A phenylalanine in a loop, followed directly by two aspartates, stands out on the glutamate-rich site considered here. The target is TsaE, a tRNA threonylcarbamoyladenosine biosynthesis protein from Rhodobacterales, and the binder is an antibody Fv. All structures and outcomes are computational, coming from prediction and not from an assay.

Target: MKEFILLNQTFETNSINEKEMAELARQIGQIIQFDDTLLLSGEIGAGKSYFCRKLIQSRQLYPEEVPSPTFTLVQTYETNSGEIWHVDLYRLTSAEALIELGLSEAFEEKICLIEWPDLALEIAPENALNLEILITSEQQRKVKFSWTCSNTWNKRIEAISKNFIAK

Starting binder: VH: EVQLQQSGPVLVKPGASVKISCKASGYRFTSSPIHWVRQSNGKSLEWIGRIVPASGEASYKHNFKDKASLTVDKSSSTAYMELHSLTSEDSAVYYCARRSFAYWGQGTTLTVSS VL: QAVVTQESALTTSPGETVTLTCRSSTGAVTTSNYANWVQEKPDHLFTGLIAGTTKRNPGVPARFSGSLIGDKAALTITGAQTEDEAIYFCALKLGDNRVFGGGTKLTVL

Predicted complex (target, then binder):
Amino acid sequence: MKEFILLNQTFETNSINEKEMAELARQIGQIIQFDDTLLLSGEIGAGKSYFCRKLIQSRQLYPEEVPSPTFTLVQTYETNSGEIWHVDLYRLTSAEALIELGLSEAFEEKICLIEWPDLALEIAPENALNLEILITSEQQRKVKFSWTCSNTWNKRIEAISKNFIAK
Amino acid sequence: EVQLQQSGPVLVKPGASVKISCKASGYRFTSSPIHWVRQSNGKSLEWIGRIVPASGEASYKHNFKDKASLTVDKSSSTAYMELHSLTSEDSAVYYCARRSFAYWGQGTTLTVSS
Amino acid sequence: QAVVTQESALTTSPGETVTLTCRSSTGAVTTSNYANWVQEKPDHLFTGLIAGTTKRNPGVPARFSGSLIGDKAALTITGAQTEDEAIYFCALKLGDNRVFGGGTKLTVL
Repeated sequence: MKEFILLNQTFETNSINEKEMAELARQIGQIIQFDDTLLLSGEIGAGKSYFCRKLIQSRQLYPEEVPSPTFTLVQTYETNSGEIWHVDLYRLTSAEALIELGLSEAFEEKICLIEWPDLALEIAPENALNLEILITSEQQRKVKFSWTCSNTWNKRIEAISKNFIAK
Repeated sequence: EVQLQQSGPVLVKPGASVKISCKASGYRFTSSPIHWVRQSNGKSLEWIGRIVPASGEASYKHNFKDKASLTVDKSSSTAYMELHSLTSEDSAVYYCARRSFAYWGQGTTLTVSS
Repeated sequence: QAVVTQESALTTSPGETVTLTCRSSTGAVTTSNYANWVQEKPDHLFTGLIAGTTKRNPGVPARFSGSLIGDKAALTITGAQTEDEAIYFCALKLGDNRVFGGGTKLTVL
């Protein structure tokens, strides 16, 4: 019998600048597929929306503006490889609202990028990738990845990690 | 490894009710809706409905709204389907499934003998 | 009520490419219908192959692929093998419902 909850994997980048953050977002965007979920945490101004914007734009044939979904809760984007839901839970105060947004179904059907994910953690799929963006200086960040679904993420993150380890 | 273990076969009279269980293991039970599907005559599949374990919210195909009741017990990671007012037309194999039908239980055979 | 239609039976040979199709009575199948493909082997052994039109589930052999062809969803088996002999169901999201096709019996001779 496989023990499900006991294994967590992590990877942390070095301090990276805005250009490197955009490249990281592009590389993550090229490997995620239908029904993958990214859960983004970090302080206000850490770069969650910037990361999401660069990821979404990297998958569009005709890149468009990607406004913050803080007020609309959900913004959707059609791409060649599936629909992306960009979701910001900052203003929500109850988990019940997540069902009304349709997130349980969306996790099975779409690429989901969730900012401020705390209310969604209970319903998030086991294949979710957690990203925490940490401010290290005014113009630099670290990104801490963590996941429990090793079959989904180990090889993907290993391939990307080679570009973001200290030199 | 993900497993959905269903309760055993059931033989009942017309008019009875039955409760079929689906015990989940190998993943966080609240992370995925549980779908229920039946297969009649070894051929056609019918979607019955689904339940969201975190909230207990269920939705049903219209023709099953009065036939089926979906519930969960989060403490035992078990989903249940109760079937009401059974007739011989309800004789089928009933399945639970998750993750866009990627993972299926082994099935529960229901026989309604008139 | 919406109907999902599949070929009732197809025959292929080992090494051949075969395509199964999935049509909706409500109109053309698009990615918004989230086509799923499920394999049934003897003794009620169900395995999900494809989700969301194109995504292969973990552990599914690369010879299985999903696509849209014209107004239908399609499952293509490139280089069929004898163990691929099974019944294949598609399911479409139509409105709030999931609707299964009648299944295609694939014979590999």

Numbering runs sequentially along each chain, without an antibody numbering scheme. Binder residues are marked heavy or light. The starting binder, our first lead, meets the acidic surface mainly with arginines and lysines.

The likely effect of heavy T30L/S31G, in CDR-H1, is that predicted binding gets neither stronger nor weaker. Leucine still rests against target E122 but loses threonine's hydrogen bond to its backbone, and glycine gives up serine's bond to target E126. These bonds appear dispensable, but the pair is not kept.

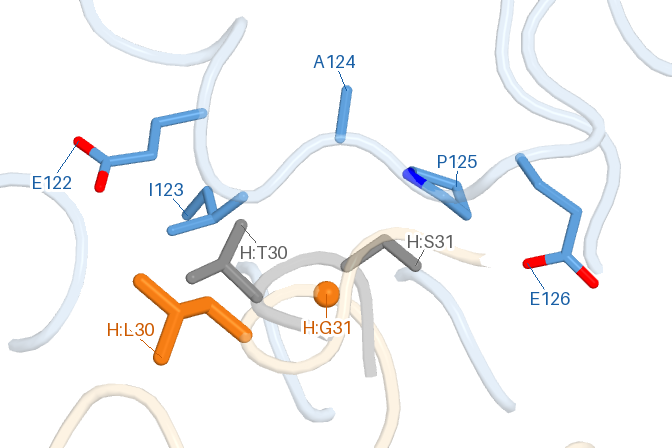
Heavy T30L/S31G beside target E122 to E126, with old side chains gray, new ones orange and target residues blue. Each close-up shows one of several predicted models, with close polar atoms joined by dashes; a bond that most other predictions lack is treated as absent in the text.

After heavy R98Y, in CDR-H3, the binder is predicted to lose affinity relative to the current lead. Arginine forms a salt bridge with target E126, whereas tyrosine finds no lasting partner. Removing a positive charge near this acidic loop may explain the loss.

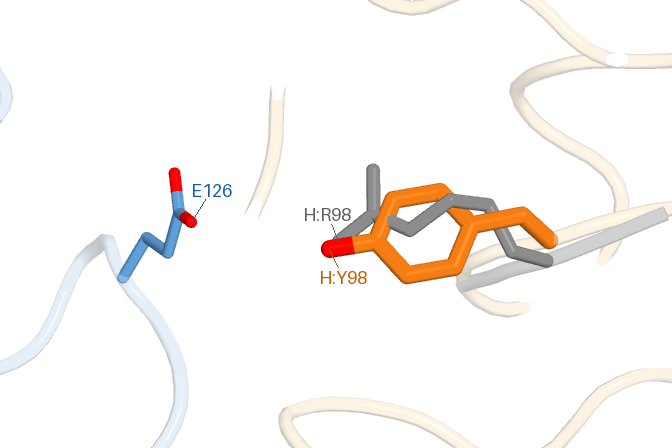
Heavy R98Y with target E126.

Predicted binding after heavy S55A/light G52Y is far worse than that of the current lead. In their respective CDR2 loops, the serine only grazes target I99 and the glycine target F34. The variant has no reliable pose. Tyrosine may crowd the interface, but the two substitutions cannot be judged separately.

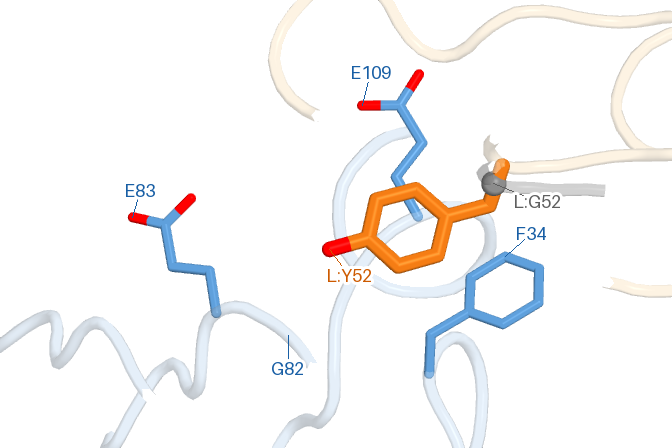
Light G52Y with target F34, G82, E83 and E109.

The predicted effect of heavy R28F, in CDR-H1, is that binding gets much weaker. Arginine hydrogen-bonds to the backbone of target L121, E122 and A124, at the end of a helix, where carbonyls typically welcome a positive donor. Phenylalanine cannot donate such bonds, and the binder can no longer be placed with confidence.

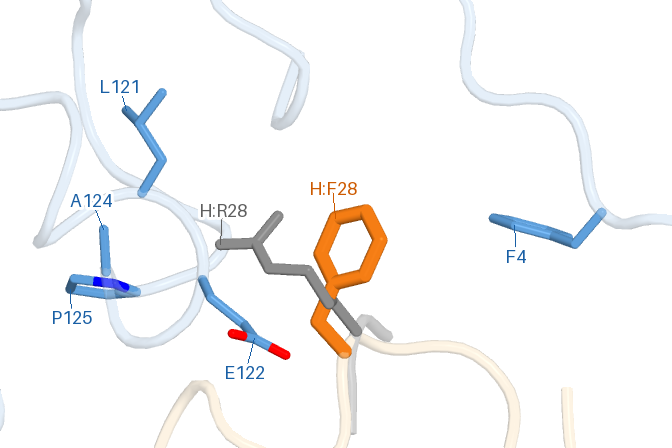
Heavy R28F near target L121, E122 and A124.

After heavy R28S, the binder is expected to show a large loss in affinity, again with an uncertain pose. Serine is polar, but short and uncharged. Since a small replacement fares as poorly as a bulky one, the likely cause is the missing arginine and its backbone bonds.

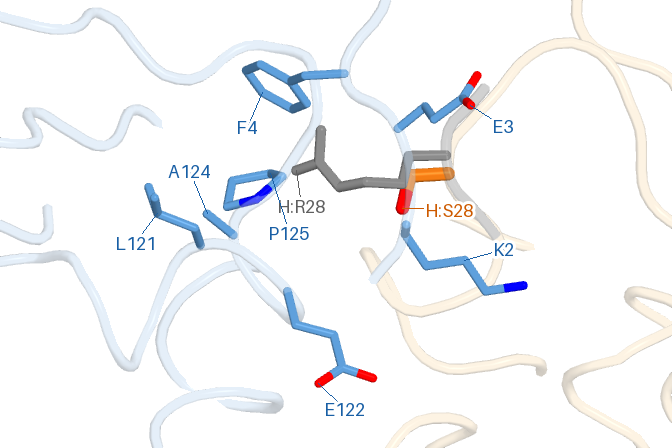
Heavy R28S near target L121, E122 and A124.

Modelled binding after heavy Y27F, also in CDR-H1, is on par with that of the current lead, which stays. Either ring merely brushes target E126, so the hydroxyl seems unimportant. Heavy R28 gains contact with that glutamate while heavy R98 loses its salt bridge, suggesting that this particular bridge is replaceable.

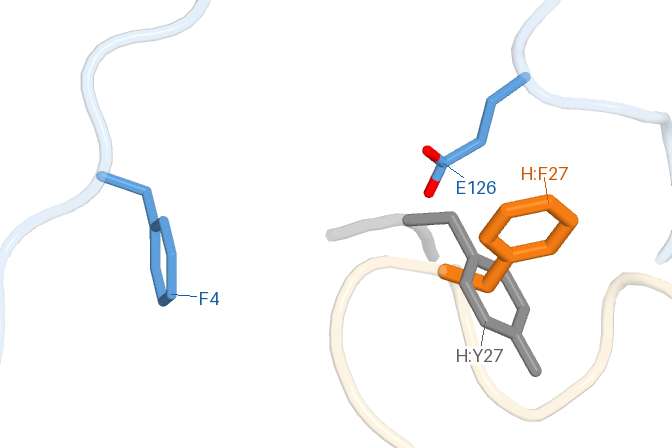
Heavy Y27F with target F4 and E126.

The expected effect of light K55E, in CDR-L2, is that binding gets far weaker. Lysine lies along target Q33, F34 and D35, bonds to the F34 backbone, and forms salt bridges with D35 and D36. Glutamate would probably repel those aspartates, and no dependable pose emerges.

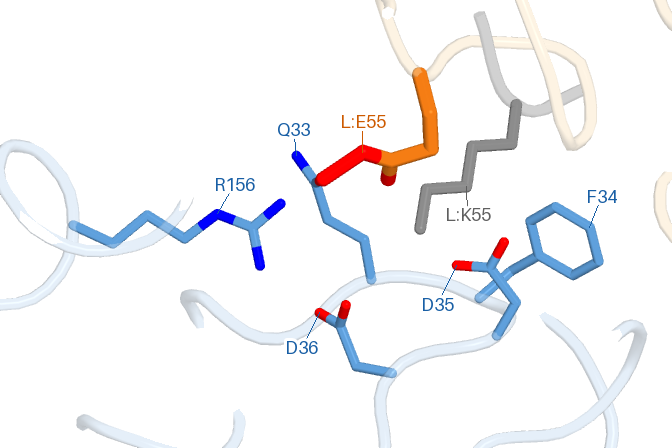
Light K55E with the target loop from Q33 to D36.

After light V29I, in CDR-L1, the binder is predicted to gain affinity, and this design becomes the current lead. Neither side chain steadily touches the target. Elsewhere, light K93 settles against target E109 while some backbone hydrogen bonds disappear. The contacts do not explain the gain, which may be indirect.

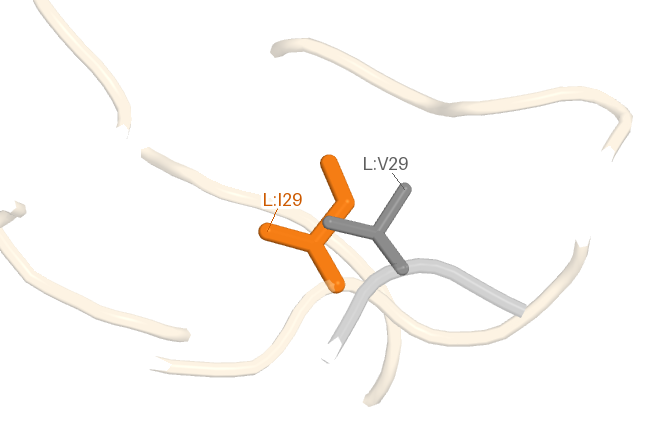
Light V29I, with no target residue close enough to draw.

Predicted binding after heavy R50Y/light Y34N is better than that of the current lead, and both substitutions carry forward. In CDR-H2, tyrosine replaces a salt bridge to target E105 with a hydrogen bond and close packing. In CDR-L1, asparagine leaves the old tyrosine's partners, target E109 and K110, and rests against target F34. Heavy H35 also gains a bond to target E108. The fit may be closer, though neither substitution can take the credit alone.

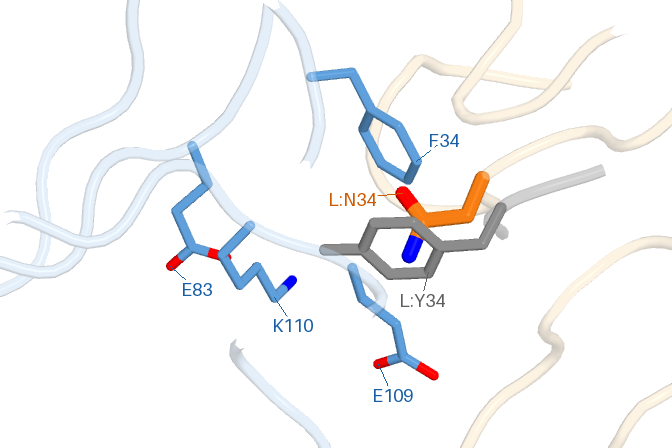
Light Y34N with target F34, E83, E109 and K110.

The likely effect of heavy E57D/heavy S100V/light N34P is that predicted binding gets stronger, and all three enter the current lead. In CDR-H3, valine keeps serine's backbone hydrogen bond to target E108 and trades the side-chain bond for packing. Proline stays against target F34, while heavy 57, in CDR-H2, still only skims target I99. Added nonpolar contact is a plausible reason, but the individual contributions are unknown.

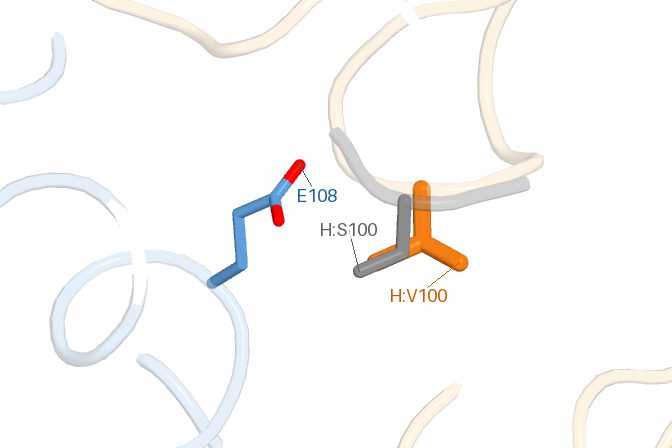
Heavy S100V with target E108.

After heavy S31D, the binder is expected to lose much of its affinity. Serine sits lightly against the target stretch from E122 to E126, and the aspartate variant has no trustworthy pose. Glycine was tolerated here earlier, alongside heavy T30L, so the trouble is probably a negative charge placed between glutamates.

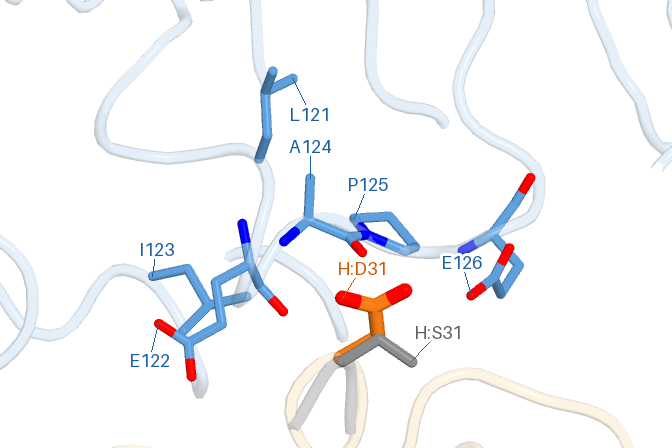
Heavy S31D, laid onto the earlier design's pose, beside target L121 to E126.

Computed binding after heavy V100R is far worse than that of the current lead. Where valine touches only target E108, arginine also reaches F34, D35 and E109 and forms a salt bridge with D35. However, heavy Y50 loses its hold on target E105. The long side chain may unsettle a position better suited to serine or valine: extra contacts need not mean a better fit.

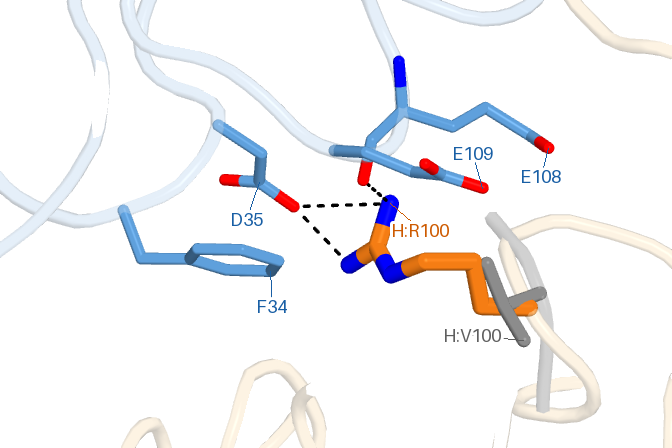
Heavy V100R with target F34, D35, E108 and E109.

The likely effect of heavy Y50D is that modelled binding gets much weaker. Tyrosine's hydrogen bond and packing with target E105 vanish, and aspartate makes no stable contact. Arginine and tyrosine can both reach that glutamate and donate a bond, whereas aspartate is short and shares its charge, which probably explains the difference.

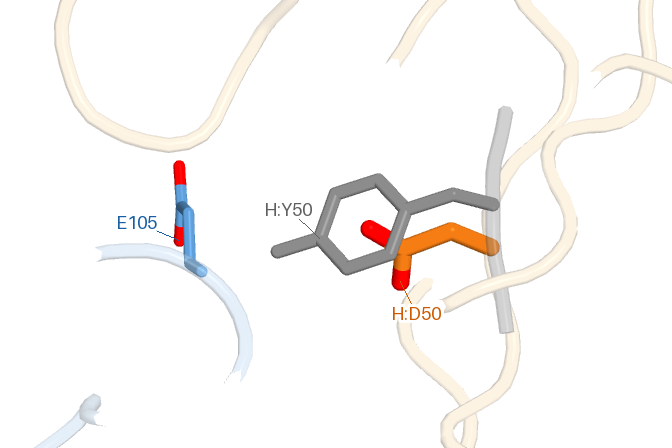
Heavy Y50D with target E105.

After heavy H35Y/light G52D/light K93Y, the binder is predicted to suffer a large loss in affinity, and its placement becomes uncertain. The design replaces the CDR-H1 histidine bonded to target E108, puts an acid near target F34, and removes the CDR-L3 lysine paired with target E109. Any of these could be responsible.

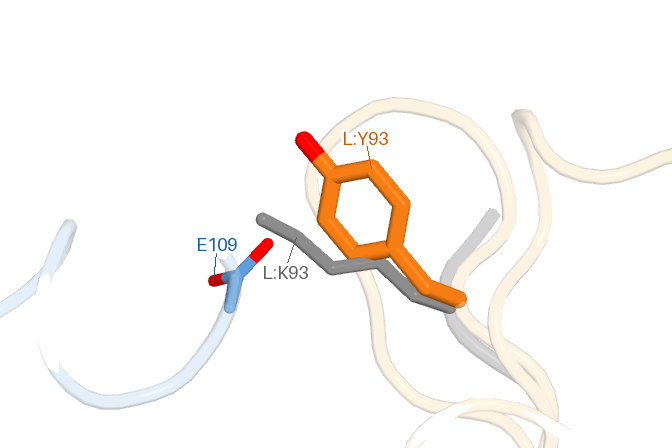
Light K93Y, laid onto the earlier design's pose, with target E109.

Predicted binding after heavy R28H/light K55N falls far below that of the current lead. Histidine stays near target L121, E122 and A124 but loses arginine's backbone bonds and its salt bridge to E126. Asparagine still touches target Q33 and F34, without lysine's bridges to D35 and D36. The shares cannot be separated, but the result agrees with the earlier single substitutions at both positions.

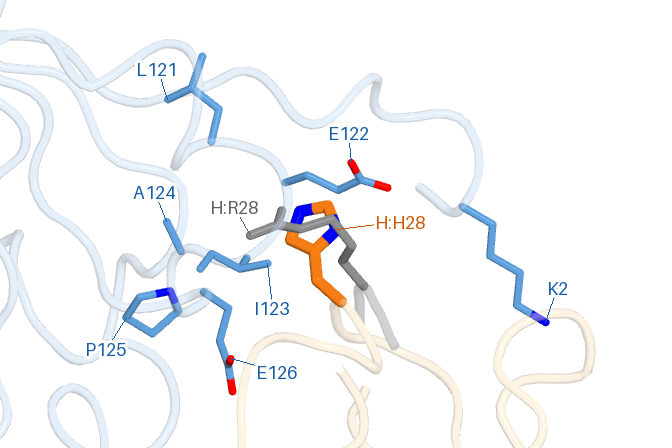
Heavy R28H with target L121, E122, A124 and E126.

The expected effect of heavy R99K, in CDR-H3, is binding of about the same strength, so the current lead stays. Arginine forms a salt bridge with target D35 and bonds to the backbone of D35 and F107. Lysine only brushes target E108, P125 and N127. The contacts do not explain why this costs so little, although the retained charge may help.

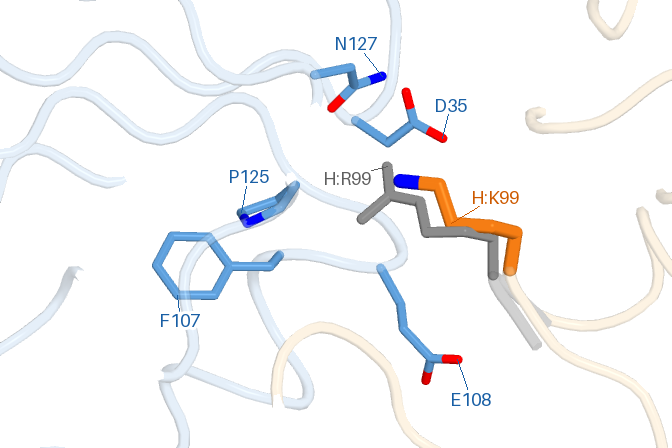
Heavy R99K with target D35, F107, E108, P125 and N127.

The best design overall carries heavy R50Y/E57D/S100V and light V29I/Y34P. It is predicted to bind far better than the starting binder, with a confidently modelled interface.

Final binder: VH: EVQLQQSGPVLVKPGASVKISCKASGYRFTSSPIHWVRQSNGKSLEWIGYIVPASGDASYKHNFKDKASLTVDKSSSTAYMELHSLTSEDSAVYYCARRVFAYWGQGTTLTVSS VL: QAVVTQESALTTSPGETVTLTCRSSTGAITTSNPANWVQEKPDHLFTGLIAGTTKRNPGVPARFSGSLIGDKAALTITGAQTEDEAIYFCALKLGDNRVFGGGTKLTVL

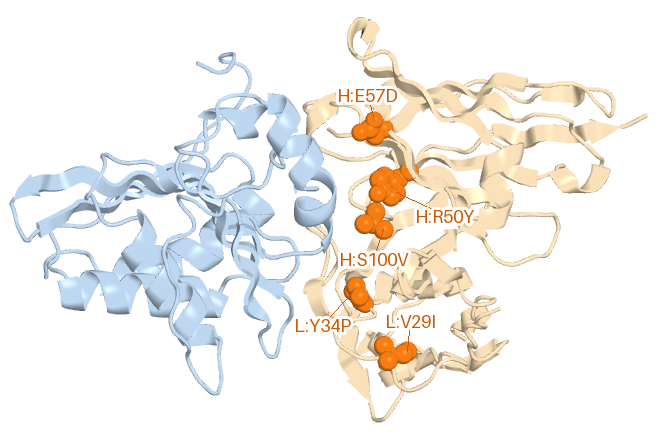
The whole final complex, with the target pale blue, the binder pale orange and side chains that differ from the start as orange spheres.

For this target, the predictions favor long, positive side chains at two anchors: heavy R28 against the backbone of target L121, E122 and A124, and light K55 against target D35 and D36. Between them, they favor a long hydrogen-bond donor at heavy 50 for target E105, and a compact residue at heavy 100 beside target E108. Tyrosine and valine fill these roles in the best design, with light P34 against target F34, although each arrived with other substitutions. Light I29 helps without direct contact.

Heavy H35 at target E108 and light K93 and R98 at target E109 support the modelled interface but are not tested alone. Heavy R98 is better kept than changed to tyrosine, while heavy 99 accepts arginine or lysine. The predictions argue against replacing either anchor, placing acids at heavy 31, heavy 50 or light 55, and putting arginine at heavy 100. Enlarging light G52 also calls for caution, though the evidence comes only from combined substitutions.